Designing a nanobody against a fungal dienelactone hydrolase domain-containing protein

Target, a dienelactone hydrolase domain-containing protein from Agaricomycetes (possibly one domain of it): MTTASHMIHNSNAACCSIPPVQSEYTPQGTFKSVGDFKKVYVTGGPSENAIVCVYDIFGYFPQTQQGADIIASTLKTVVYMPDFFEPNAPFPSENFPPTTEEGKKSLQNFFGGTANPGEAVKKLTAFAQTLKSDGAKKVGAYGFCWGGKVTLSAAGESTPLEAVSIIHPAMLSVGDAEKLTVPLGIYISKDEPVDEYIKILDVIAKKPFATKNDNKYYSNM

Starting binder, a nanobody (VHH): QVKLEESGGGLVQAGRSLRLSCAASEHLFSYIAVGWFRQAPGKERESVAVILNSIGRISYADSVKGRFTISRDNAKKTLYLQMNSLKPEDTAVYYCAAFSLPGGYYESWGQGTQVTVSS

Predicted complex (target, then binder):
């Protein structure tokens, strides 16, 4: 997943755009057990390189599986989407945002346990190590929102990951970028805010591996 | 903390339309979700329409489906609620809200704008 160039993302194209309507999509991959995970979406053919997708707190959705299918076919690689919430369930999307005190406590408990970012970082790291032990030569990762936080945090010292990519970086901090030790691709949609993104790009441009960083605009992601 | 300011409320006859606006001090994509909520006198605040940015989902309360449309203008940092075929039951204070998760759950709310629908 390593890229060798910077690409300037496009500006937002629509004044009053509505987010993409949820489309019907039949995912092309399959579910299987891999390493310590009982439920992993796997797409693409055999490859010496592997990519791990860390999706957001709401679990599998056709859009994220479609993204993995496209990445696998485009890069001619295998993409894994582990269920980071095992043995529990992801947070129900119909319960977000929580507007009652009970709902807010439920979400706090979810981040204190099932979706604890530090625990998710350990799971991602162990999974990448498992893939390498099983024969993958290089393992990269990409993440959405919460998954982006997990992915960037896992890209620090002693990481088994060769490269990371962040999609929808709105939840990232400059501090996360300052800890980065591997090349980073940042990929946004046409509606993503530019200002925070620019601050992050300034930080990563000062890293010793800056010439391998990348960013791109994806109108359909 | 984002500043949110609603406008466009008022008194309107049943069957007519209103468009609410919410000006934000920060980009709306910076939040995991943004939306419109309402609170009628003596009732709990309820969700009206929510954009869940992380998965690209828009959700509406059953009572407003087909009549209300949420949208946003990212360049202007503005969230909209188009309210058509208004009913007296839509009378409420309407709030714009934004939700984020960076180190825990955070929510920011506007001051609200009154919508009154006369029969």
């Amino acid at each position: 997943m390593t890229t060798a160039s910077h690409m300037i993302h496009n500006s937002n194209a629509a004044c009053c755009s509505i987010p993409p309507v949820q489309s019907e999509y039949t995912p092309q991959g399959t579910f299987k057990s891999v390493g310590d995970f009982k439920k992993v979406y796997v797409t693409g053919g055999p490859s010496e390189n592997a990519i791990v997708c860390v999706y957001d707190i709401f679990g599998y959705f056709p859009q994220t599986q479609q993204g993995a299918d496209i990445i696998a076919s485009t890069l001619k690689t295998v993409v894994y989407m582990p269920d980071f919430f095992e043995p529990n369930a992801p947070f129900p999307s119909e319960n977000f945002p929580p507007t009652t005190e009970e709902g807010k406590k439920s979400l706090q408990n979810f981040f204190g346990g099932t979706a604890n970012p530090g625990e998710a970082v350990k799971k991602l790291t162990a999974f990448a190590q498992t893939l390498k032990s099983d024969g993958a030569k290089k393992v990269g990762a990409y993440g959405f929102c919460w998954g982006g936080k997990v992915t960037l945090s896992a890209a620090g010292e002693s990481t088994p990951l060769e490269a990371v990519s962040i999609i929808h970086p709105a939840m990232l901090s400059v501090g996360d970028a300052e800890k980065l030790t591997v090349p980073l691709g940042i990929y946004i949609s046409k509606d993503e805010p530019v200002d925070e993104y620019i601050k992050i790009l300034d930080v990563i441009a000062k890293k010793p591996f800056a010439t391998k960083n990348d960013n791109k605009y994806y109108s359909n992601m | 903390q984002v500043k949110l300011e609603e406008s466009g409320g008022g008194l309107v006859q049943a069957g007519r339309s209103l468009r609410l606006s919410c000006a934000a001090s920060e980009h709306l994509f910076s939040y995991i979700a943004v939306g419109w909520f309402r609170q009628a006198p003596g009732k709990e605040r309820e969700s009206v329409a929510v954009i869940l940015n992380s998965i690209g989902r828009i959700s509406y309360a059953d009572s407003v489906k087909g009549r209300f449309t949420i949208s946003r203008d990212n360049a202007k940092k503005t969230l909209y609620l188009q309210m058509n075929s208004l009913k007296p039951e839509d009378t409420a204070v309407y709030y714009c809200a934004a939700f984020s998760l960076p180190g825990g759950y955070y929510e920011s709310w506007g001051q609200g704008t009154q919508v009154t629908v006369s029969s």

The site spans loops and helices of the target. It offers the aromatic rings of F58, F61, F96 and F111, the prolines P97 and P98, and charged groups at D56, K104 and D191. Both the structures and the outcomes described here come from computation, and none has been measured. Numbering is sequential along each chain and follows no antibody scheme. Every replacement is in the binder, and each mutant is built from and compared with the incumbent, the best design up to that point.

With A33->V and E107->A, the predicted affinity of the binder for the target falls sharply. In the incumbent, A33 in CDR1 rests against target F96, and E107 in CDR3 forms a salt bridge with target K104. The mutant cannot be placed reliably on the target. Valine may crowd the ring, and alanine cannot pair with a lysine, but the two effects are not separable. The starting design stays.

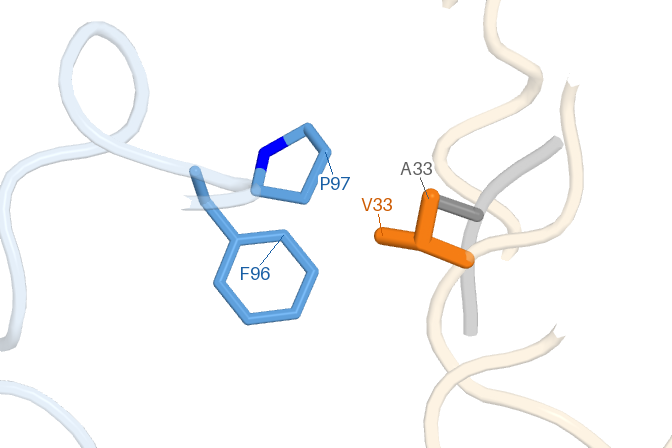
A33->V beside target F96 and P97, with the old side chain in gray, the new one in orange and target residues in blue. Here and below, any dashes link polar atoms that lie close in one sampled model; the text follows the consensus of the predictions, so the two can differ.

The binder with G104->F is predicted to be a hit comparable to the incumbent. G104 in CDR3 has no lasting target contact, and the phenylalanine only grazes target K104 in a shifted pose. The added ring seems to bury too little surface to matter, and it is not kept.

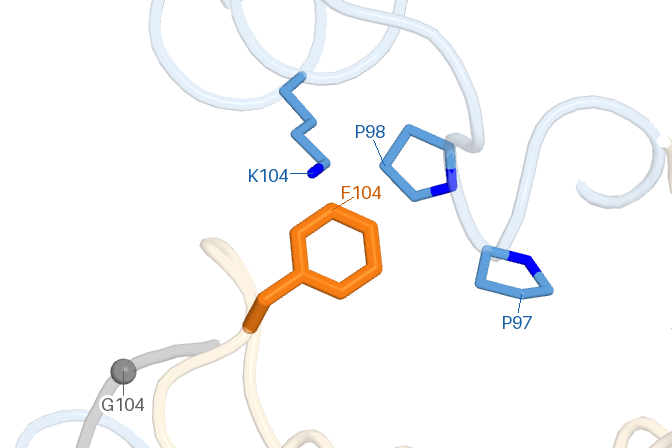
G104->F near target P97, P98 and K104, with the old binder laid onto the new pose.

Flag on S30->K, L52->D and I55->V: a large predicted affinity loss. Beforehand, S30 in CDR1 just reaches target P193, while in CDR2, L52 lies against target F58, S93 and F96, and I55 against target F58 and F61. No dependable binding arrangement emerges for the mutant. A carboxylate among aromatic rings is costly to strip of water, and valine offers them less surface than isoleucine, so either could contribute. All three are dropped.

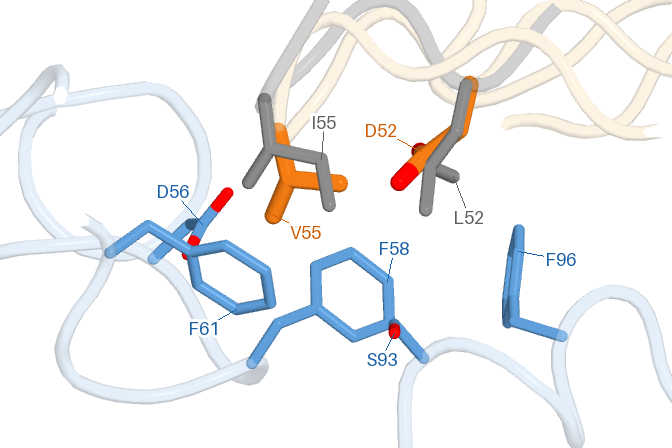
I55->V and L52->D among target F58, F61, S93 and F96, with the mutant laid onto the earlier design's pose.

Basically, I51->M pushes predicted binding nowhere. The pose moves, but neither side chain at this CDR2 position holds a consistent contact with the target. That may be why exchanging one hydrophobic residue for another matters so little, and I51 remains.

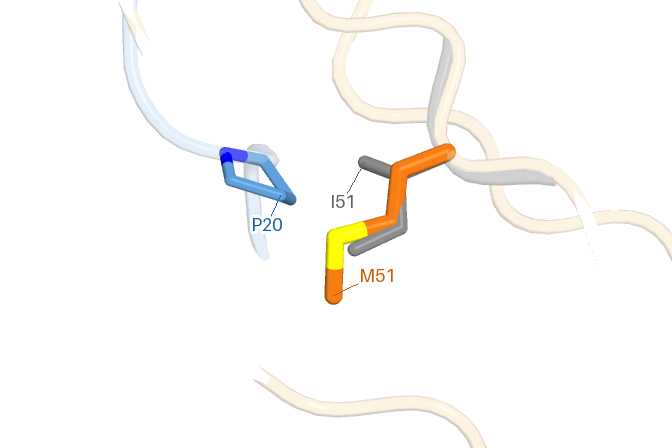
I51->M and target P20, with the old binder superimposed on the new pose.

G56->D with R57->F is expected to weaken binding greatly. In the incumbent's CDR2, G56 brushes target P20, and R57 lies along target F61 while hydrogen bonding to target S93. The mutant's position on the target is uncertain. A phenylalanine side chain cannot donate that hydrogen bond, and aspartate adds charge and restricts a backbone that glycine leaves flexible. Either might unsettle the loop, and neither is kept.

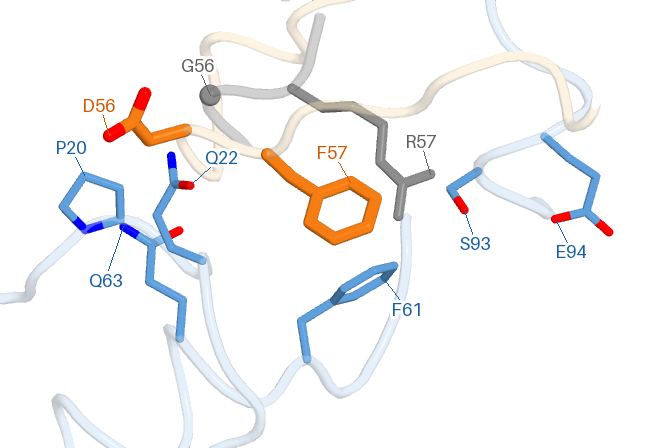
R57->F and G56->D with target P20, F61, Q63 and S93.

With S30->G, A33->R and R57->I, computed affinity drops steeply. The replaced residues are the ones that skim target P193, meet target F96, and engage target F61 and S93, respectively. The new contacts cannot be read with confidence. Enlarging binder A33 and removing binder R57 have now each featured in two large losses, which suggests that they are sensitive positions without isolating either. The incumbent is unchanged.

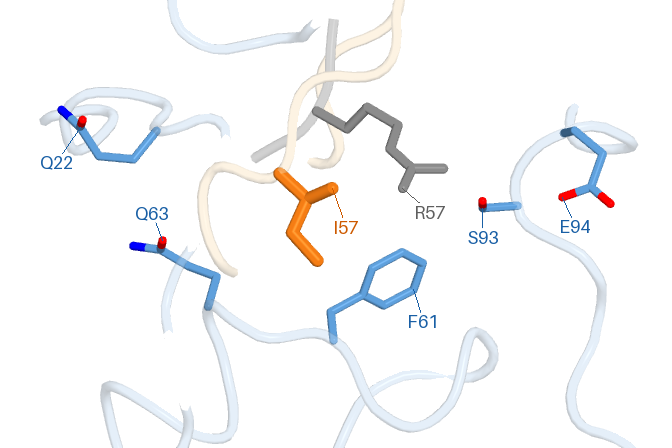
R57->I with target Q22, F61, Q63 and S93.

The binder with I32->F and F99->Y is a weaker predicted hit than the incumbent. I32 in CDR1 sits against target F58 and F96, and F99 in CDR3 against target F96 and P97. The mutant has no well-defined docking and is set aside. These nonpolar contacts may leave little room for a bulky ring at binder position 32, or no partner for a hydroxyl at position 99.

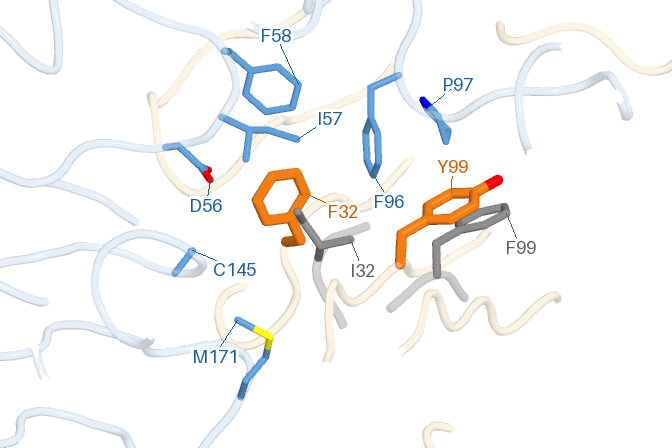
I32->F and F99->Y with target F58, F96, P97 and their neighbours.

Flag on S54->N and G56->A: a predicted affinity gain. In CDR2, N54 keeps the hydrogen bond and close contact that serine makes with target D56. A56 settles against target Q63, whereas glycine only skims target P20. The pose shifts, bringing binder F99 and framework W109 onto target T99. The added methyl group or the longer amide may seat the binder better, though neither can be credited alone. This mutant becomes the incumbent.

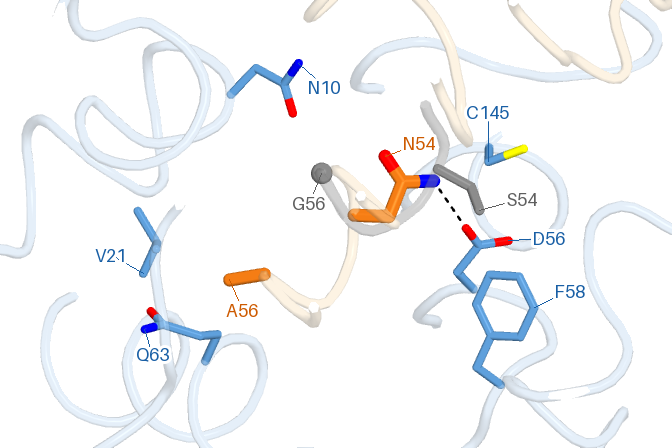
S54->N and G56->A with target D56, F58 and Q63.

Basically, P102->R pushes modelled binding upward. This CDR3 position makes a backbone-to-backbone hydrogen bond with target M171 both before and after. Elsewhere, binder L52 loses contact with target F58, and binder F99 with target F96. The contacts therefore do not explain the gain. Attraction to the acidic target D191 and E192 is conceivable, but no salt bridge appears. R102 is carried forward.

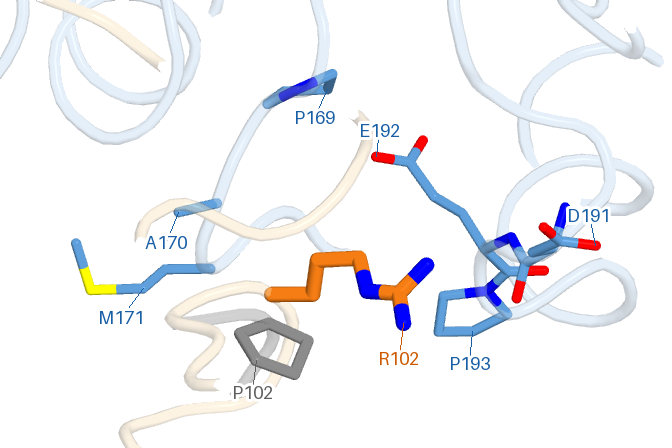
P102->R with target M171, D191, E192 and P193.

V50->G with Y105->F is expected to weaken binding. V50 in CDR2 leans on target P97, and glycine gives up that contact. In CDR3, F105 retains the tyrosine's contacts with target F96, P98, K104 and L107 and adds target P97. Binder L52 regains target F58, while binder F99 leaves target T99. Since the ring keeps its partners, the missing valine is the likelier cause, although it is not tested alone. The pair is not adopted.

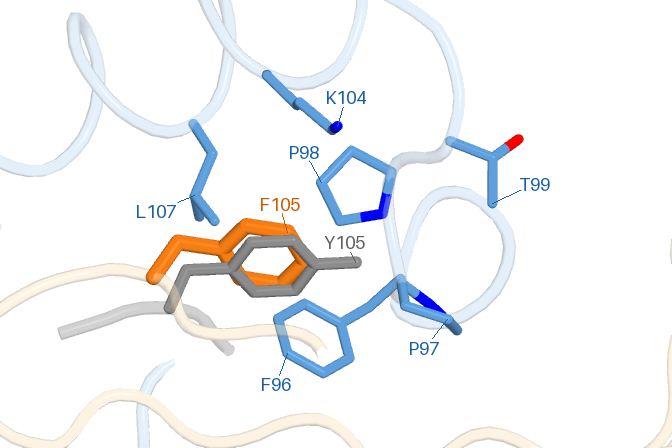
Y105->F with target F96, P97, P98, K104 and L107.

With F29->S, L52->N and Y105->F, predicted affinity rises. F29 in CDR1 has no stable target contact in the incumbent, and serine lightly touches target N12. L52 rests on target S93 and F96, whereas asparagine only grazes target F58. F105 keeps the tyrosine's place against target F96, P98, K104 and L107. In the shifted pose, binder R57 gains a hydrogen bond to target Q63, and binder F99 trades target T99 for target F96.

The benefit may come from this reseating, since the replaced side chains add little direct contact. The result also makes V50->G the stronger suspect in the previous mutant. All three replacements enter the incumbent.

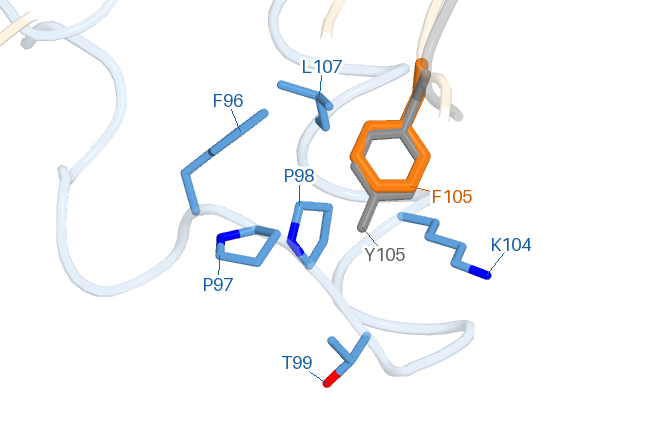
Y105->F among target F96, P98, T99, K104 and L107.

The binder with F105->V is modelled as a weaker hit than the incumbent. Phenylalanine spans target F96, P98, K104 and L107, and valine holds none of them. The pose changes, and the hydrogen bonds from binder R57 to target Q63 and from binder R102 to target M171 disappear. This single replacement suggests that the ring both fills its own patch and steadies distant contacts. F105 stays.

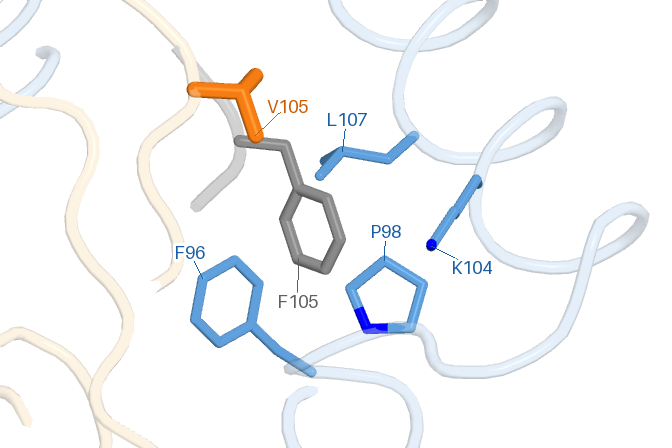
F105->V with target F96, P98, K104 and L107.

Flag on I55->L: a predicted affinity loss. Leucine still meets target F58 and F61, as isoleucine does, but the binder moves. Binder A56 and R57 lose their respective contact and hydrogen bond with target Q63, and binder L101 leaves target F96. The two side chains are the same size, so isoleucine's branching near the backbone probably helps to position CDR2. I55 is retained.

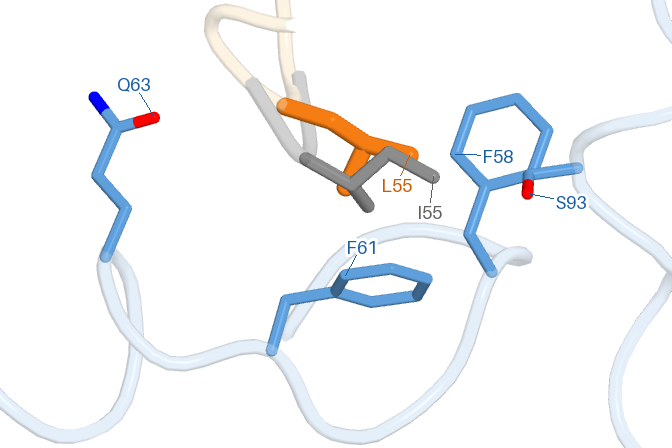
I55->L with target F58, F61, Q63 and S93.

Basically, I58->E, F99->I and F105->L push predicted binding far downward. I58 in CDR2 contacts target P20, which glutamate fails to do. I99 keeps the phenylalanine's partners, target F96 and P97, while L105 keeps target F96, P98 and K104 but loses L107. As the pose shifts, binder H27 no longer rests on target D191, binder R57 loses its bond to target Q63, and binder W109 leaves target T99. Reduced nonpolar coverage at several places is a plausible cause, and the mutant is discarded.

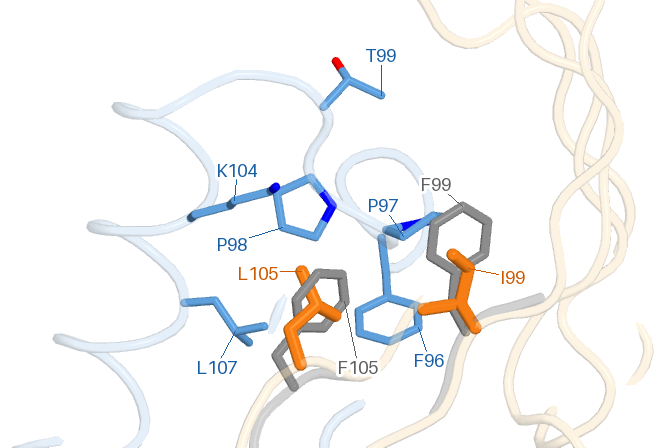
F105->L and F99->I with target F96, P97, P98, K104 and L107.

N52->R with L101->W is expected to weaken binding severely. Where N52 only brushes target F58, arginine hydrogen bonds to the backbone of target S93 and F96 and presses on target S93 and E94. L101 in CDR3 contacts target F96 and F111, and tryptophan extends this to target L107 and A170. However, the pose moves, and binder positions 101 and 102 both lose their backbone hydrogen bonds with target M171. The larger side chains appear to gain contact at the expense of that pairing. Neither is kept.

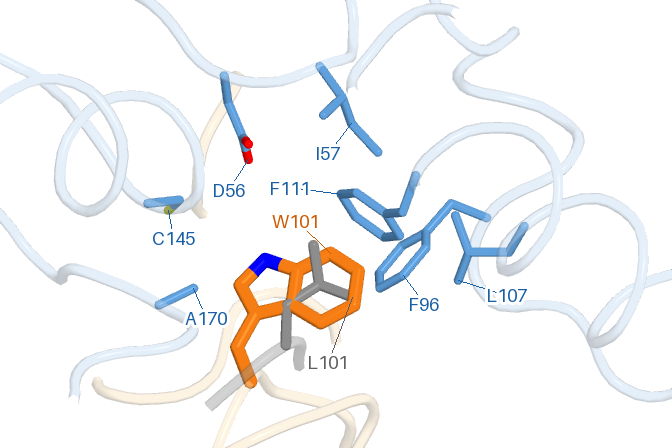
L101->W with target F96, L107, F111 and A170.

With I32->M, R102->P and F105->Y, computed affinity falls a long way. M32 keeps isoleucine's contacts with target F58 and F96 and also reaches target C145. P102 preserves the backbone bond to target M171, and Y105 has the same partners as F105. In the altered pose, binder L101 leaves target F96, and binder E26 comes close to target D191, where like charges may repel. Undoing the favorable P102->R probably contributes, though its share is unknown. The incumbent stands.

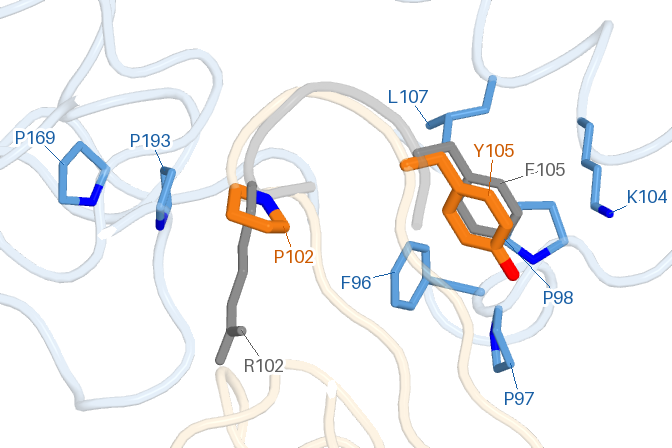
F105->Y and R102->P with target F96, P98, K104, P169 and P193.

The binder with H27->Y, S30->H and E107->D is predicted to be a weaker hit than the incumbent. In CDR1, Y27 lies against target D191 and hydrogen bonds to it as histidine does, and H30 contacts target S189 and E192, where serine scarcely reaches the latter. D107 keeps glutamate's salt bridge with target K104. The pose shifts, but the contacts give no clear reason for the loss. These replacements are left out.

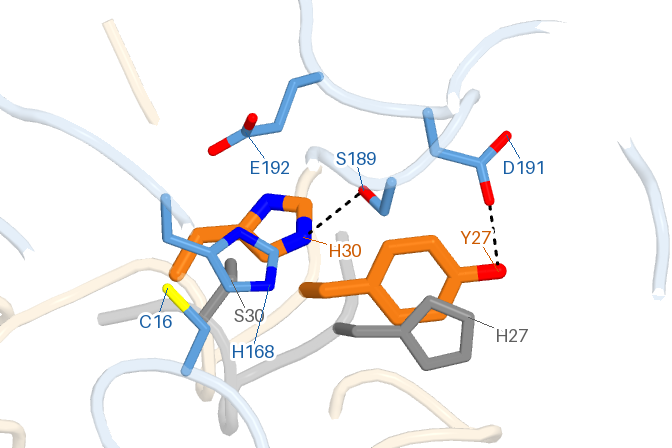
S30->H and H27->Y with target S189, D191 and E192.

The best design overall carries F29->S, L52->N, S54->N, G56->A, P102->R and Y105->F. It is predicted to bind far better than the start, and its interface is modelled with confidence.

Final sequence: QVKLEESGGGLVQAGRSLRLSCAASEHLSSYIAVGWFRQAPGKERESVAVINNNIARISYADSVKGRFTISRDNAKKTLYLQMNSLKPEDTAVYYCAAFSLRGGFYESWGQGTQVTVSS

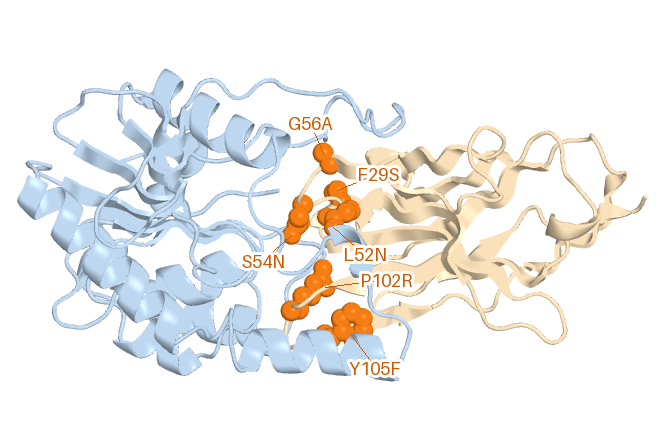
The whole final complex, with the target in pale blue, the binder in pale orange and side chains that differ from the start as orange spheres.

The predictions favor a binder that surrounds target F96 with close-fitting nonpolar side chains, here I32, A33, F99, L101 and F105. The clearest preferences, each tested alone, are a ring over valine at binder position 105, isoleucine over leucine at 55 against target F58 and F61, and arginine over proline at 102. Around this core, the favored design pairs the backbone of binder L101 and R102 with target M171. Binder H27, N54 and R57 hydrogen bond to target D191, D56 and Q63, respectively, the small binder A56 also meets target Q63, and the acidic binder E107 pairs with target K104.

On the less certain evidence of combined replacements, the predictions disfavor extra bulk at binder positions 32, 33 and 101, charge at 52, 56 and 58, and removal of V50, R57 or F99. They favor keeping the aromatic fit and the backbone pairing with target M171 over adding contacts with larger side chains.